User: What surface does this nanobody cover on its target, a TIR domain-containing protein from Ktedonobacterales?

Target: MAESPLDVFISYSHKDKVLRDGLSTALSNLQRQNIIHTWYDGDLVPGSEWQKILMHKLTTAHIILLLISADFIASDFCYSKEMGIALERHHKGEACVIPILLRPCDWKGAPFSELQIIPENNKAITKWADRDEAFTEVTNGIRKSIAEFKSRQSRS

Starting nanobody: EVQLVESGGGLVQPGGSLRLSCAASGRTSSIDIMGWFRQAPGKGRELVASIDARTSATYYPDSVEGRFTISRDNAKRMVYLQMNSLRAEDTAVYYCAAVRQDPGGEPYFYWGQGTQVTVSS

Predicted complex (target, then binder):
């Protein structure tokens, strides 16, 4: 049955909480439609109780959103073994990793750099004249990725 | 609020088995994850098993993989940890935990009081 919501793991730097909140609002319609169930991992404090369940969420999520900024790139998570596990799951088709460019930054050479980044044309969300339009473009990209993921799962 | 009560701890010889139980009460409908953590003397608290409250998907760290099994009974609002092939290094206080995340908010951890597991001959 394809009626169950997909688990979405959202990794971001705590310094991007305002932009994360904007995304959370933009995703609310997908949550109300029971298409996704979200979990946010803000990397607030190394060694926090929050970090101790990271591997549970990372190994069970269907969609993994990476909210990209200079602060995210600087985080321990970005170059961690945990990131490697997420990317391996993506290459195996077990999960779909989607980098979302929040703010302009140098992400060349980052572990996720070979993945398609949204919004398209590397236009960071903060560079859009209308922030709501930027988040709508991101939500459309996420819906497309969800549809493709579900299509792959139903062929197995 | 969520209340968690553990039971089943005790003394056991190496190679033995124990089953821990956790009774959950209160407002449990918003819980995302139930899990078991342990804390050995002089060490931080570490996760040893977790289960998604919605999907029942489980996670185990390498140190207990294949030896510990988490399960739940939703009708009884119980979570269990079956521990087999116990070793001296499994000696710790074991805590039941429930984790929720309010929409857009920080996670909340609810903890039980802990139950002692001692593996010694």
């Amino acid at each position: 049955m394809a009626e169950s919501p997909l688990d979405v793991f959202i990794s971001y730097s705590h310094k991007d909480k305002v932009l994360r909140d904007g995304l959370s609002t933009a995703l609310s319609n997908l949550q109300r439609q029971n298409i996704i169930h979200t979990w946010y991992d803000g990397d607030l404090v190394p060694g926090s109780e929050w970090q101790k369940i990271l591997m549970h969420k990372l190994t069970t999520a269907h969609i993994i959103l990476l909210l990209i900024s200079a602060d995210f790139i600087a985080s321990d998570f970005c170059y961690s073994k945990e990131m490697g596990i997420a990317l391996e799951r993506h290459h195996k088709g077990e999960a779909c990793v989607i980098p979302i460019l929040l703010r302009p930054c140098d992400w060349k050479g980052a572990p996720f750099s070979e993945l398609q980044i949204i919004p398209e044309n590397n236009k960071a969300i903060t560079k859009w004249a209308d922030r709501d339009e930027a988040f709508t473009e991101v939500t459309n990209g996420i819906r497309k990725s969800i549809a493709e993921f579900k299509s792959r799962q139903s062929r197995s | 609020e969520v209340q968690l009560v553990e039971s089943g701890g005790g003394l056991v010889q190496p190679g033995g088995s124990l089953r821990l139980s956790c009774a959950a009460s209160g407002r449990t409908s918003s819980i995302d994850i139930m899990g078991w953590f342990r804390q050995a003397p002089g060490k931080g608290r570490e996760l040893v098993a977790s289960i998604d409250a919605r999907t029942s998907a489980t996670y185990y760290p390498d140190s207990v993989e294949g030896r510990f099994t988490i399960s739940r009974d939703n009708a009884k609002r119980m979570v269990y940890l079956q521990m087999n092939s116990l070793r001296a290094e499994d000696t710790a206080v074991y805590y039941c935990a429930a984790v929720r995340q309010d929409p857009g908010g920080e996670p909340y951890f609810y903890w039980g009081q802990g139950t002692q597991v001692t593996v010694s001959s």

Reply: It covers the target's helical stretch from Glu49 to Thr60 and neighbouring strand residues, including Asp7, His37, Trp39 and Tyr40, and reaches another helix at Arg20. Numbering is sequential along each chain, without an antibody scheme. All structures and binding effects here are computed predictions, not measurements.

User: Take asparagine in place of Ser50, isoleucine in place of Arg54 and asparagine in place of Thr55, all in CDR2. Ser50 hydrogen-bonds to target His56, Arg54 pairs with Asp7 and rests on His37, and Thr55 grazes Asp7. Is this variant a stronger binder?

Reply: No, it is predicted to be far weaker, with no reliable placement on the target. Losing the arginine's salt bridge may contribute, but the swaps can't be separated.

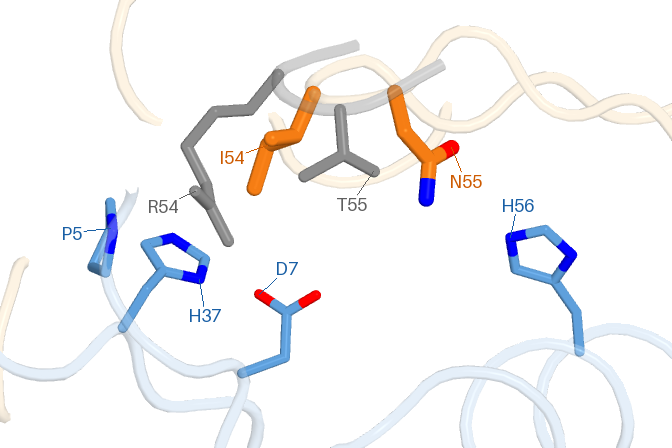
Isoleucine in place of Arg54 and asparagine in place of Thr55 near Asp7, His37 and His56, with old side chains gray, new ones orange and target residues blue. The close-ups each come from a single predicted structure, whose polar contacts are dashed; some don't hold up in repeat predictions, and the text doesn't count them.

User: Consider asparagine in place of Asp32 in CDR1, with leucine in place of Gly104 and tyrosine in place of Glu106 in CDR3. Asp32 lies against target Trp39, Gly104's backbone hydrogen-bonds to Arg20, and Glu106 brushes Lys17 and Leu44. Would this outcompete the running best?

Reply: No, it would plausibly lose by a wide margin, so the starting design stays. The predicted pose is too uncertain for contacts to explain why.

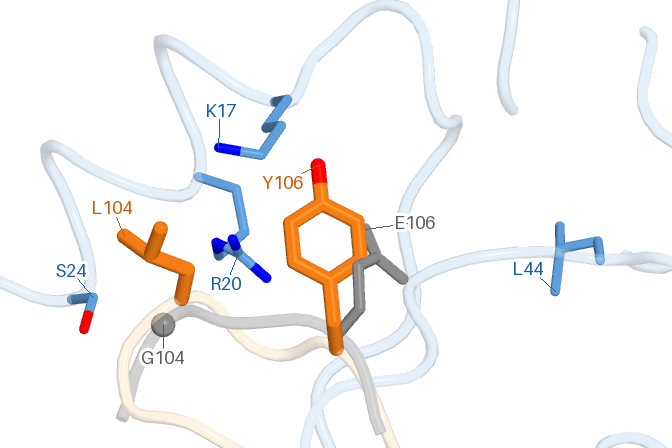
Leucine in place of Gly104 and tyrosine in place of Glu106, near target Lys17, Arg20 and Leu44.

User: What about just aspartate in place of Gly104, whose backbone bonds to target Arg20? Is that a weaker or stronger partner?

Reply: Stronger, the prediction suggests, and it becomes the running best. Asp104 keeps the backbone bond and adds a salt bridge to target Lys17, which probably outweighs repulsion from nearby Asp21. Elsewhere, binder Phe37 gains contact with target Glu49, while binder Val99 leaves Trp39.

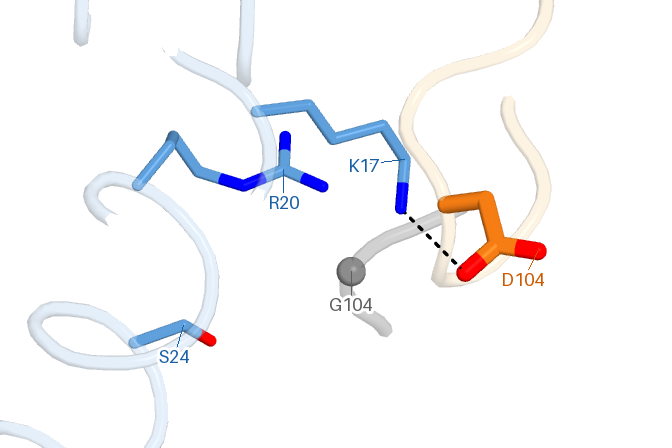
Aspartate in place of Gly104, beside target Lys17, Arg20 and Ser24.

User: In CDR3, Phe109 sits against target Glu49, Trp50 and Ile53. What affinity change is expected with methionine in place of Phe109?

Reply: None to speak of is predicted, so phenylalanine stays. Methionine retains only Glu49, and binder Gln101 loses a contact with Trp50. The ring's wider reach seems dispensable when this flexible chain replaces it.

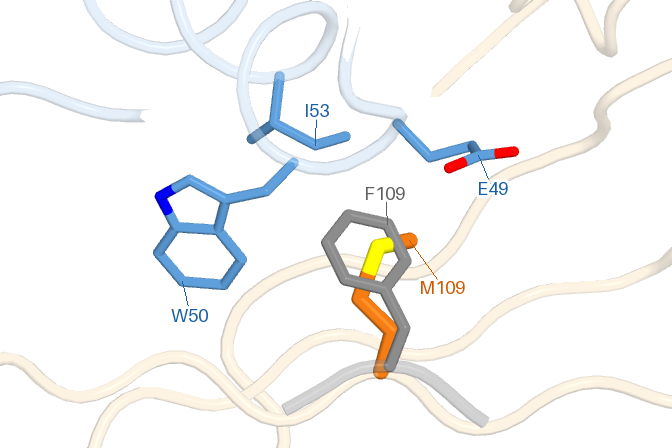
Methionine in place of Phe109, with target Glu49, Trp50 and Ile53.

User: Evaluate leucine in place of Ile51, histidine in place of Thr58 and glutamate in place of Tyr59. In CDR2, Ile51 and Thr58 skim target His56, while Tyr59 lies across Met55 and His56. Better, worse or equivalent?

Reply: A much worse binder, by prediction. Leu51 and His58 make no lasting contact, and Glu59 hydrogen-bonds to His56 but leaves Met55. Binder Asp52 also bonds to His56, while Ser50 stops doing so. The new bonds may be poor compensation for aromatic packing, though no swap is isolated.

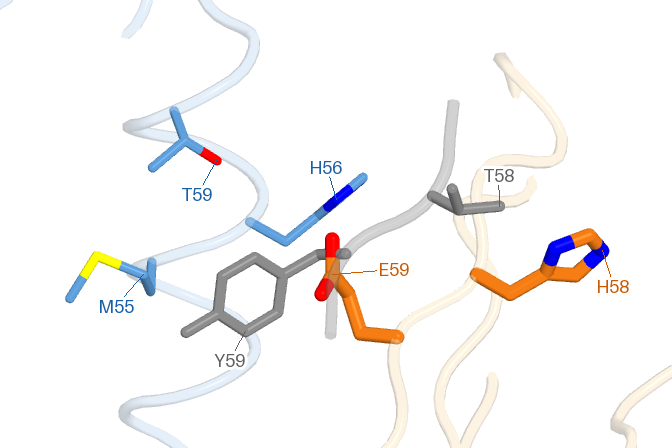
Histidine in place of Thr58 and glutamate in place of Tyr59, near target Met55, His56 and Thr59.

User: Is leucine in place of Phe109, the ring against target Glu49, Trp50 and Ile53, harmful or helpful to the complex?

Reply: Harmful, in the model. Leucine hardly reaches Glu49, and binder Asp104 loses its packing against Lys17. Since methionine is tolerated, the shorter, branched shape may be the problem.

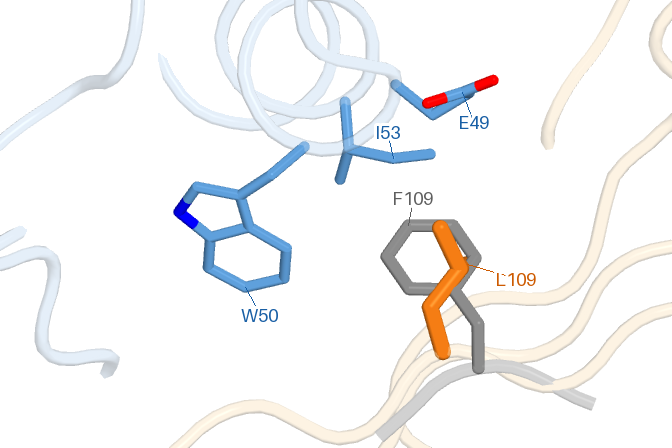
Leucine in place of Phe109, with target Glu49, Trp50 and Ile53.

User: Asp32 in CDR1 rests on target Trp39. Does glutamate in place of Asp32 make a stronger binder?

Reply: Yes, it is predicted to be stronger, and this becomes the running best. Glu32 keeps Trp39 and adds a hydrogen bond to target His37 and a salt bridge to Lys57. The extra methylene probably brings the same charge within reach of both.

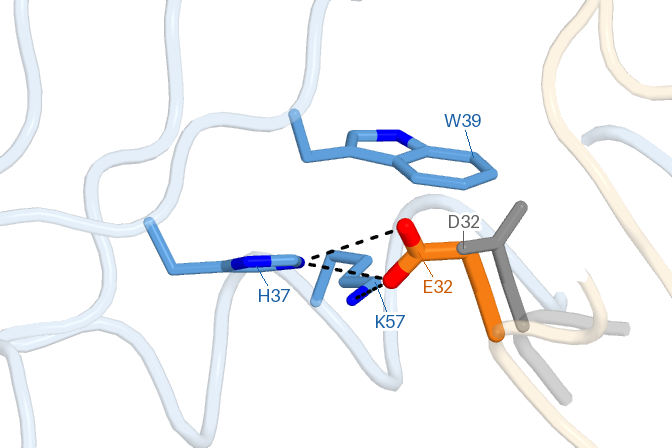
Glutamate in place of Asp32, among target His37, Trp39 and Lys57.

User: Take tyrosine in place of Arg100, threonine in place of Asp102 and tyrosine in place of Gly105, all in CDR3. Arg100 and Asp102 have no stable contacts, and Gly105 grazes target Tyr12, Arg20 and Tyr40. Would this variant outcompete the running best?

Reply: Yes, plausibly it would, and all these swaps carry forward. In the model, Tyr105 lies against Arg20 and Tyr40 and hydrogen-bonds to target Ser24, Tyr100 brushes Trp39, and Thr102 makes no lasting contact. Binder Asp104 loses its salt bridge to Lys17. Filling the space beside glycine could explain the gain, but the credit belongs to the set.

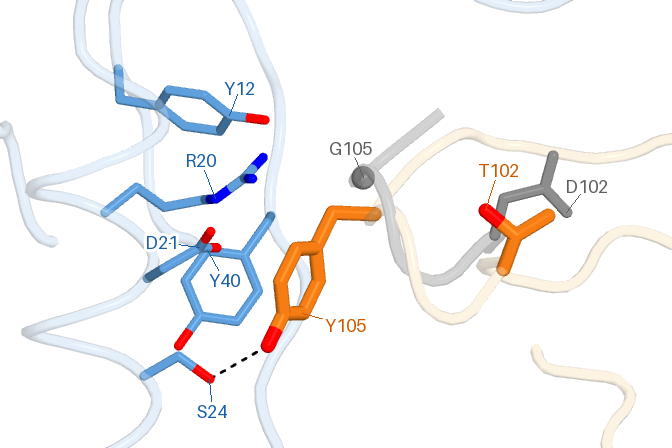
Tyrosine in place of Gly105 and threonine in place of Asp102, near target Arg20, Ser24 and Tyr40.

User: Consider tyrosine in place of Glu32, aspartate in place of Tyr105 and isoleucine in place of Phe109. Glu32 engages target His37, Trp39 and Lys57; Tyr105 meets Arg20, Ser24 and Tyr40; Phe109 covers Glu49, Trp50 and Ile53. Weaker or stronger partner?

Reply: Far weaker, it appears from the prediction. Tyr32 rests on His37 and Trp39 without glutamate's polar bonds, and Ile109 only skims Glu49. Asp105 keeps Tyr40, pairs with Arg20 and bonds to target Tyr12, which apparently cannot offset the combined losses.

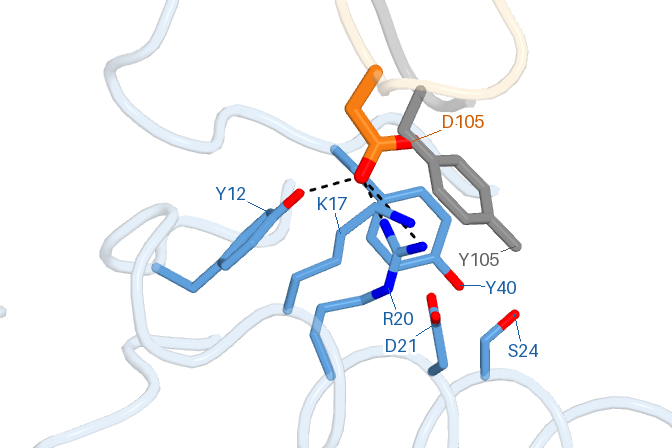
Aspartate in place of Tyr105, near target Tyr12, Arg20 and Tyr40.

User: Ala57 in CDR2 touches target Thr60. What is the expected affinity change with phenylalanine in place of Ala57?

Reply: A decrease is predicted. The ring keeps Thr60 and reaches target His56, but binder Ser50 loses its packing there. Extra bulk may disturb an already close fit.

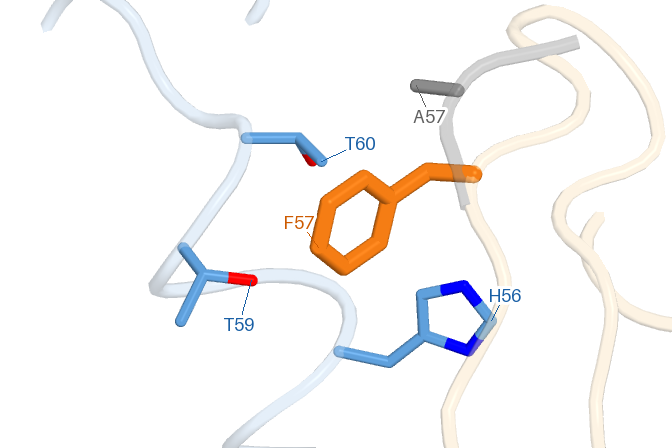
Phenylalanine in place of Ala57, beside target His56, Thr59 and Thr60.

User: Evaluate valine in place of Ile31, a CDR1 residue with no persistent target contact. Better, worse or equivalent?

Reply: Equivalent, as modelled, so isoleucine stays. Valine also stays clear of the target, probably why the trim matters little, although binder Phe37 loses contact with Glu49.

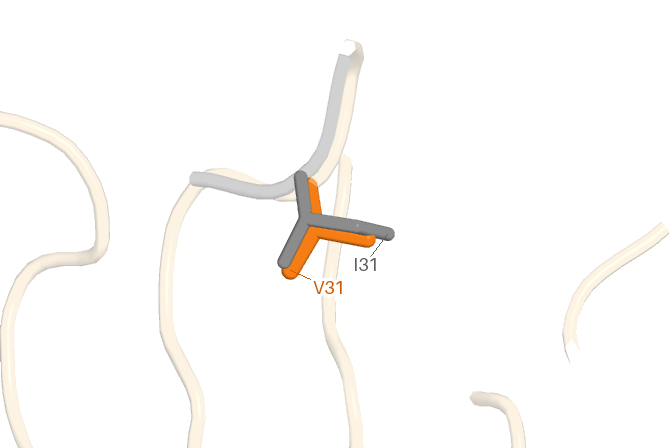
Valine in place of Ile31, with no target residue near enough to draw.

User: Take lysine in place of Ile33, leucine in place of Ser50 and phenylalanine in place of Tyr105. Ile33 in CDR1 nestles against target Ile53, His56 and Lys57, Ser50 bonds to His56, and Tyr105 meets Arg20, Ser24 and Tyr40. Harmful or helpful?

Reply: Very harmful, by prediction, and no dependable pose emerges. The swaps put a positive charge near Lys57 and remove the hydroxyls that bond to His56 and Ser24. Any of these could contribute.

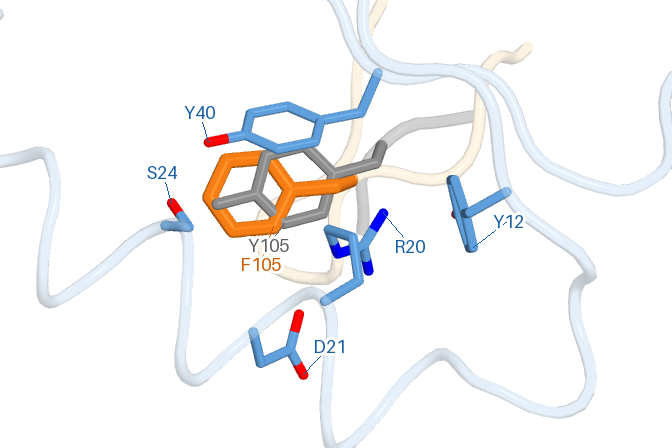
Phenylalanine in place of Tyr105, near target Arg20, Ser24 and Tyr40.

User: What about threonine in place of Glu32, asparagine in place of Tyr59 and leucine in place of Val99? Glu32 engages target His37, Trp39 and Lys57, Tyr59 covers Met55, His56 and Thr59, and Val99 in CDR3 touches Ile53. Is this a stronger binder?

Reply: No, it is expected to be much weaker. Thr32 keeps only Trp39, Asn59 keeps only His56, and Leu99 trades Ile53 for Trp39 and Trp50. Reduced reach at positions 32 and 59 is a plausible cause, though neither is isolated.

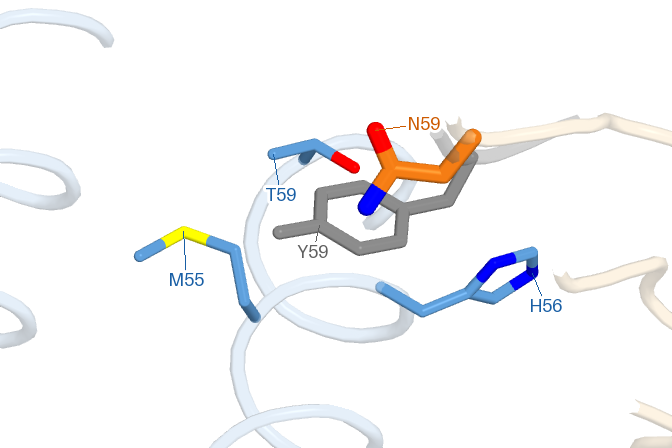
Asparagine in place of Tyr59, beside target Met55, His56 and Thr59.

User: Asp52 in CDR2 sits near target Asp7, a like charge. Would tryptophan in place of Asp52 outcompete the running best?

Reply: No, the prediction has it losing heavily. Trp52 presses against target Asp7, His56 and Lys57, while binder Glu32 loses its salt bridge to Lys57 and Ile33 loses His56. The large ring probably crowds its neighbours, costing more than removing the repulsion gains.

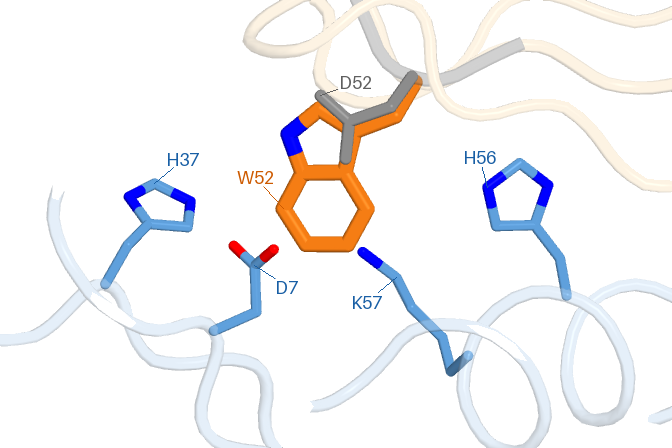
Tryptophan in place of Asp52, among target Asp7, His56 and Lys57.

User: Consider valine in place of Tyr100, glycine in place of Tyr105 and leucine in place of Phe109. Tyr100 brushes target Trp39, Tyr105 meets Arg20, Ser24 and Tyr40, and Phe109 covers Glu49, Trp50 and Ile53. Weaker or stronger partner?

Reply: Much weaker, the model suggests. Val100 makes no lasting contact, Gly105 merely grazes Arg20 and Tyr40, and Leu109 touches only Trp50, though binder Asp104 regains its backbone bond to Arg20. Lost packing is the likely cause, and leucine at 109 is unfavorable even alone.

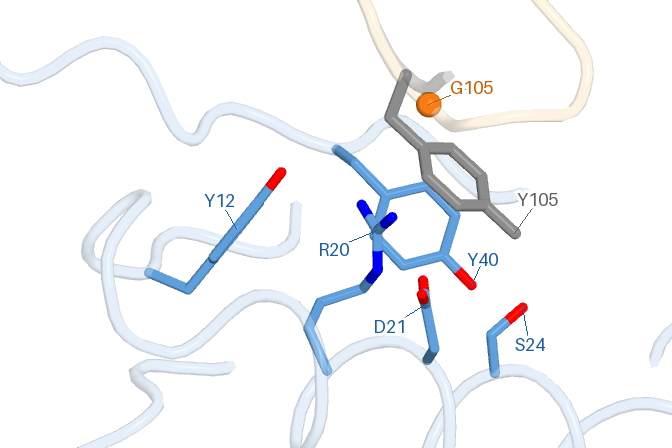
Glycine in place of Tyr105, near target Arg20, Ser24 and Tyr40.

User: Take isoleucine in place of Glu32, glutamate in place of Tyr59 and phenylalanine in place of Tyr105. Glu32 engages target His37, Trp39 and Lys57, Tyr59 covers Met55, His56 and Thr59, and Tyr105 meets Arg20, Ser24 and Tyr40. What affinity change is expected?

Reply: A large predicted decrease, with no trustworthy pose. Position 32 loses its charge, 59 its ring and 105 its hydroxyl, but their shares of the loss are unknown.

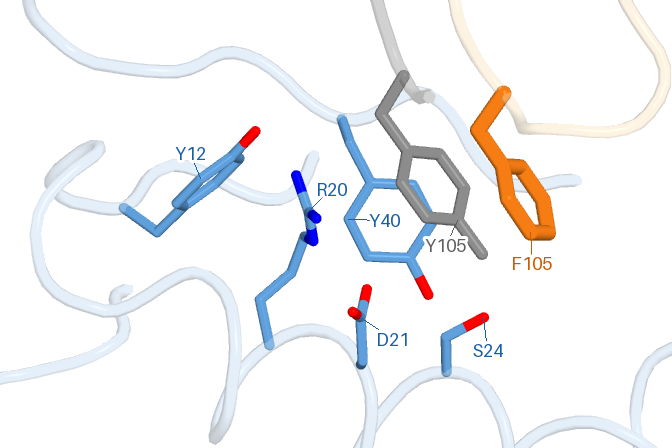
Phenylalanine in place of Tyr105, overlaid on the earlier design's pose near target Arg20, Ser24 and Tyr40.

User: Which design is best overall?

Reply: The one carrying Glu32, Tyr100, Thr102, Asp104 and Tyr105. It is predicted to bind far better than the start, with a confidently modelled interface.

Final nanobody: EVQLVESGGGLVQPGGSLRLSCAASGRTSSIEIMGWFRQAPGKGRELVASIDARTSATYYPDSVEGRFTISRDNAKRMVYLQMNSLRAEDTAVYYCAAVYQTPDYEPYFYWGQGTQVTVSS

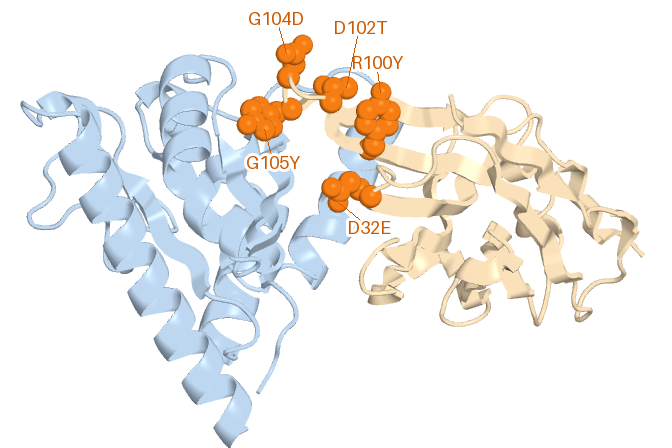
The whole final complex, with the target pale blue, the binder pale orange and side chains that differ from the start as orange spheres.

User: What does this target want from a binder?

Reply: The predictions favor glutamate at binder position 32, long enough to reach target His37 and Lys57 while resting on Trp39. Aspartate at 104 helps as a single swap, although its salt bridge to Lys17 does not persist. Position 109 suits phenylalanine or methionine against target Glu49.

Evidence from grouped swaps is less certain. It favors tyrosine at 105 against target Arg20, Ser24 and Tyr40, and tyrosine at 59 along Met55, His56 and Thr59. It also supports keeping the binder's hydrophobic Ile33 against Ile53, small polar Ser50 bonded to His56, and positive Arg54 paired with Asp7. Binder Gln101 on target Trp39 and Tyr40, and Pro107 on Trp50, also carry the interface but are untested.

The predictions argue against leucine at 109 and bulky rings at 52 or 57, where added contacts with the target come at the expense of neighbouring ones.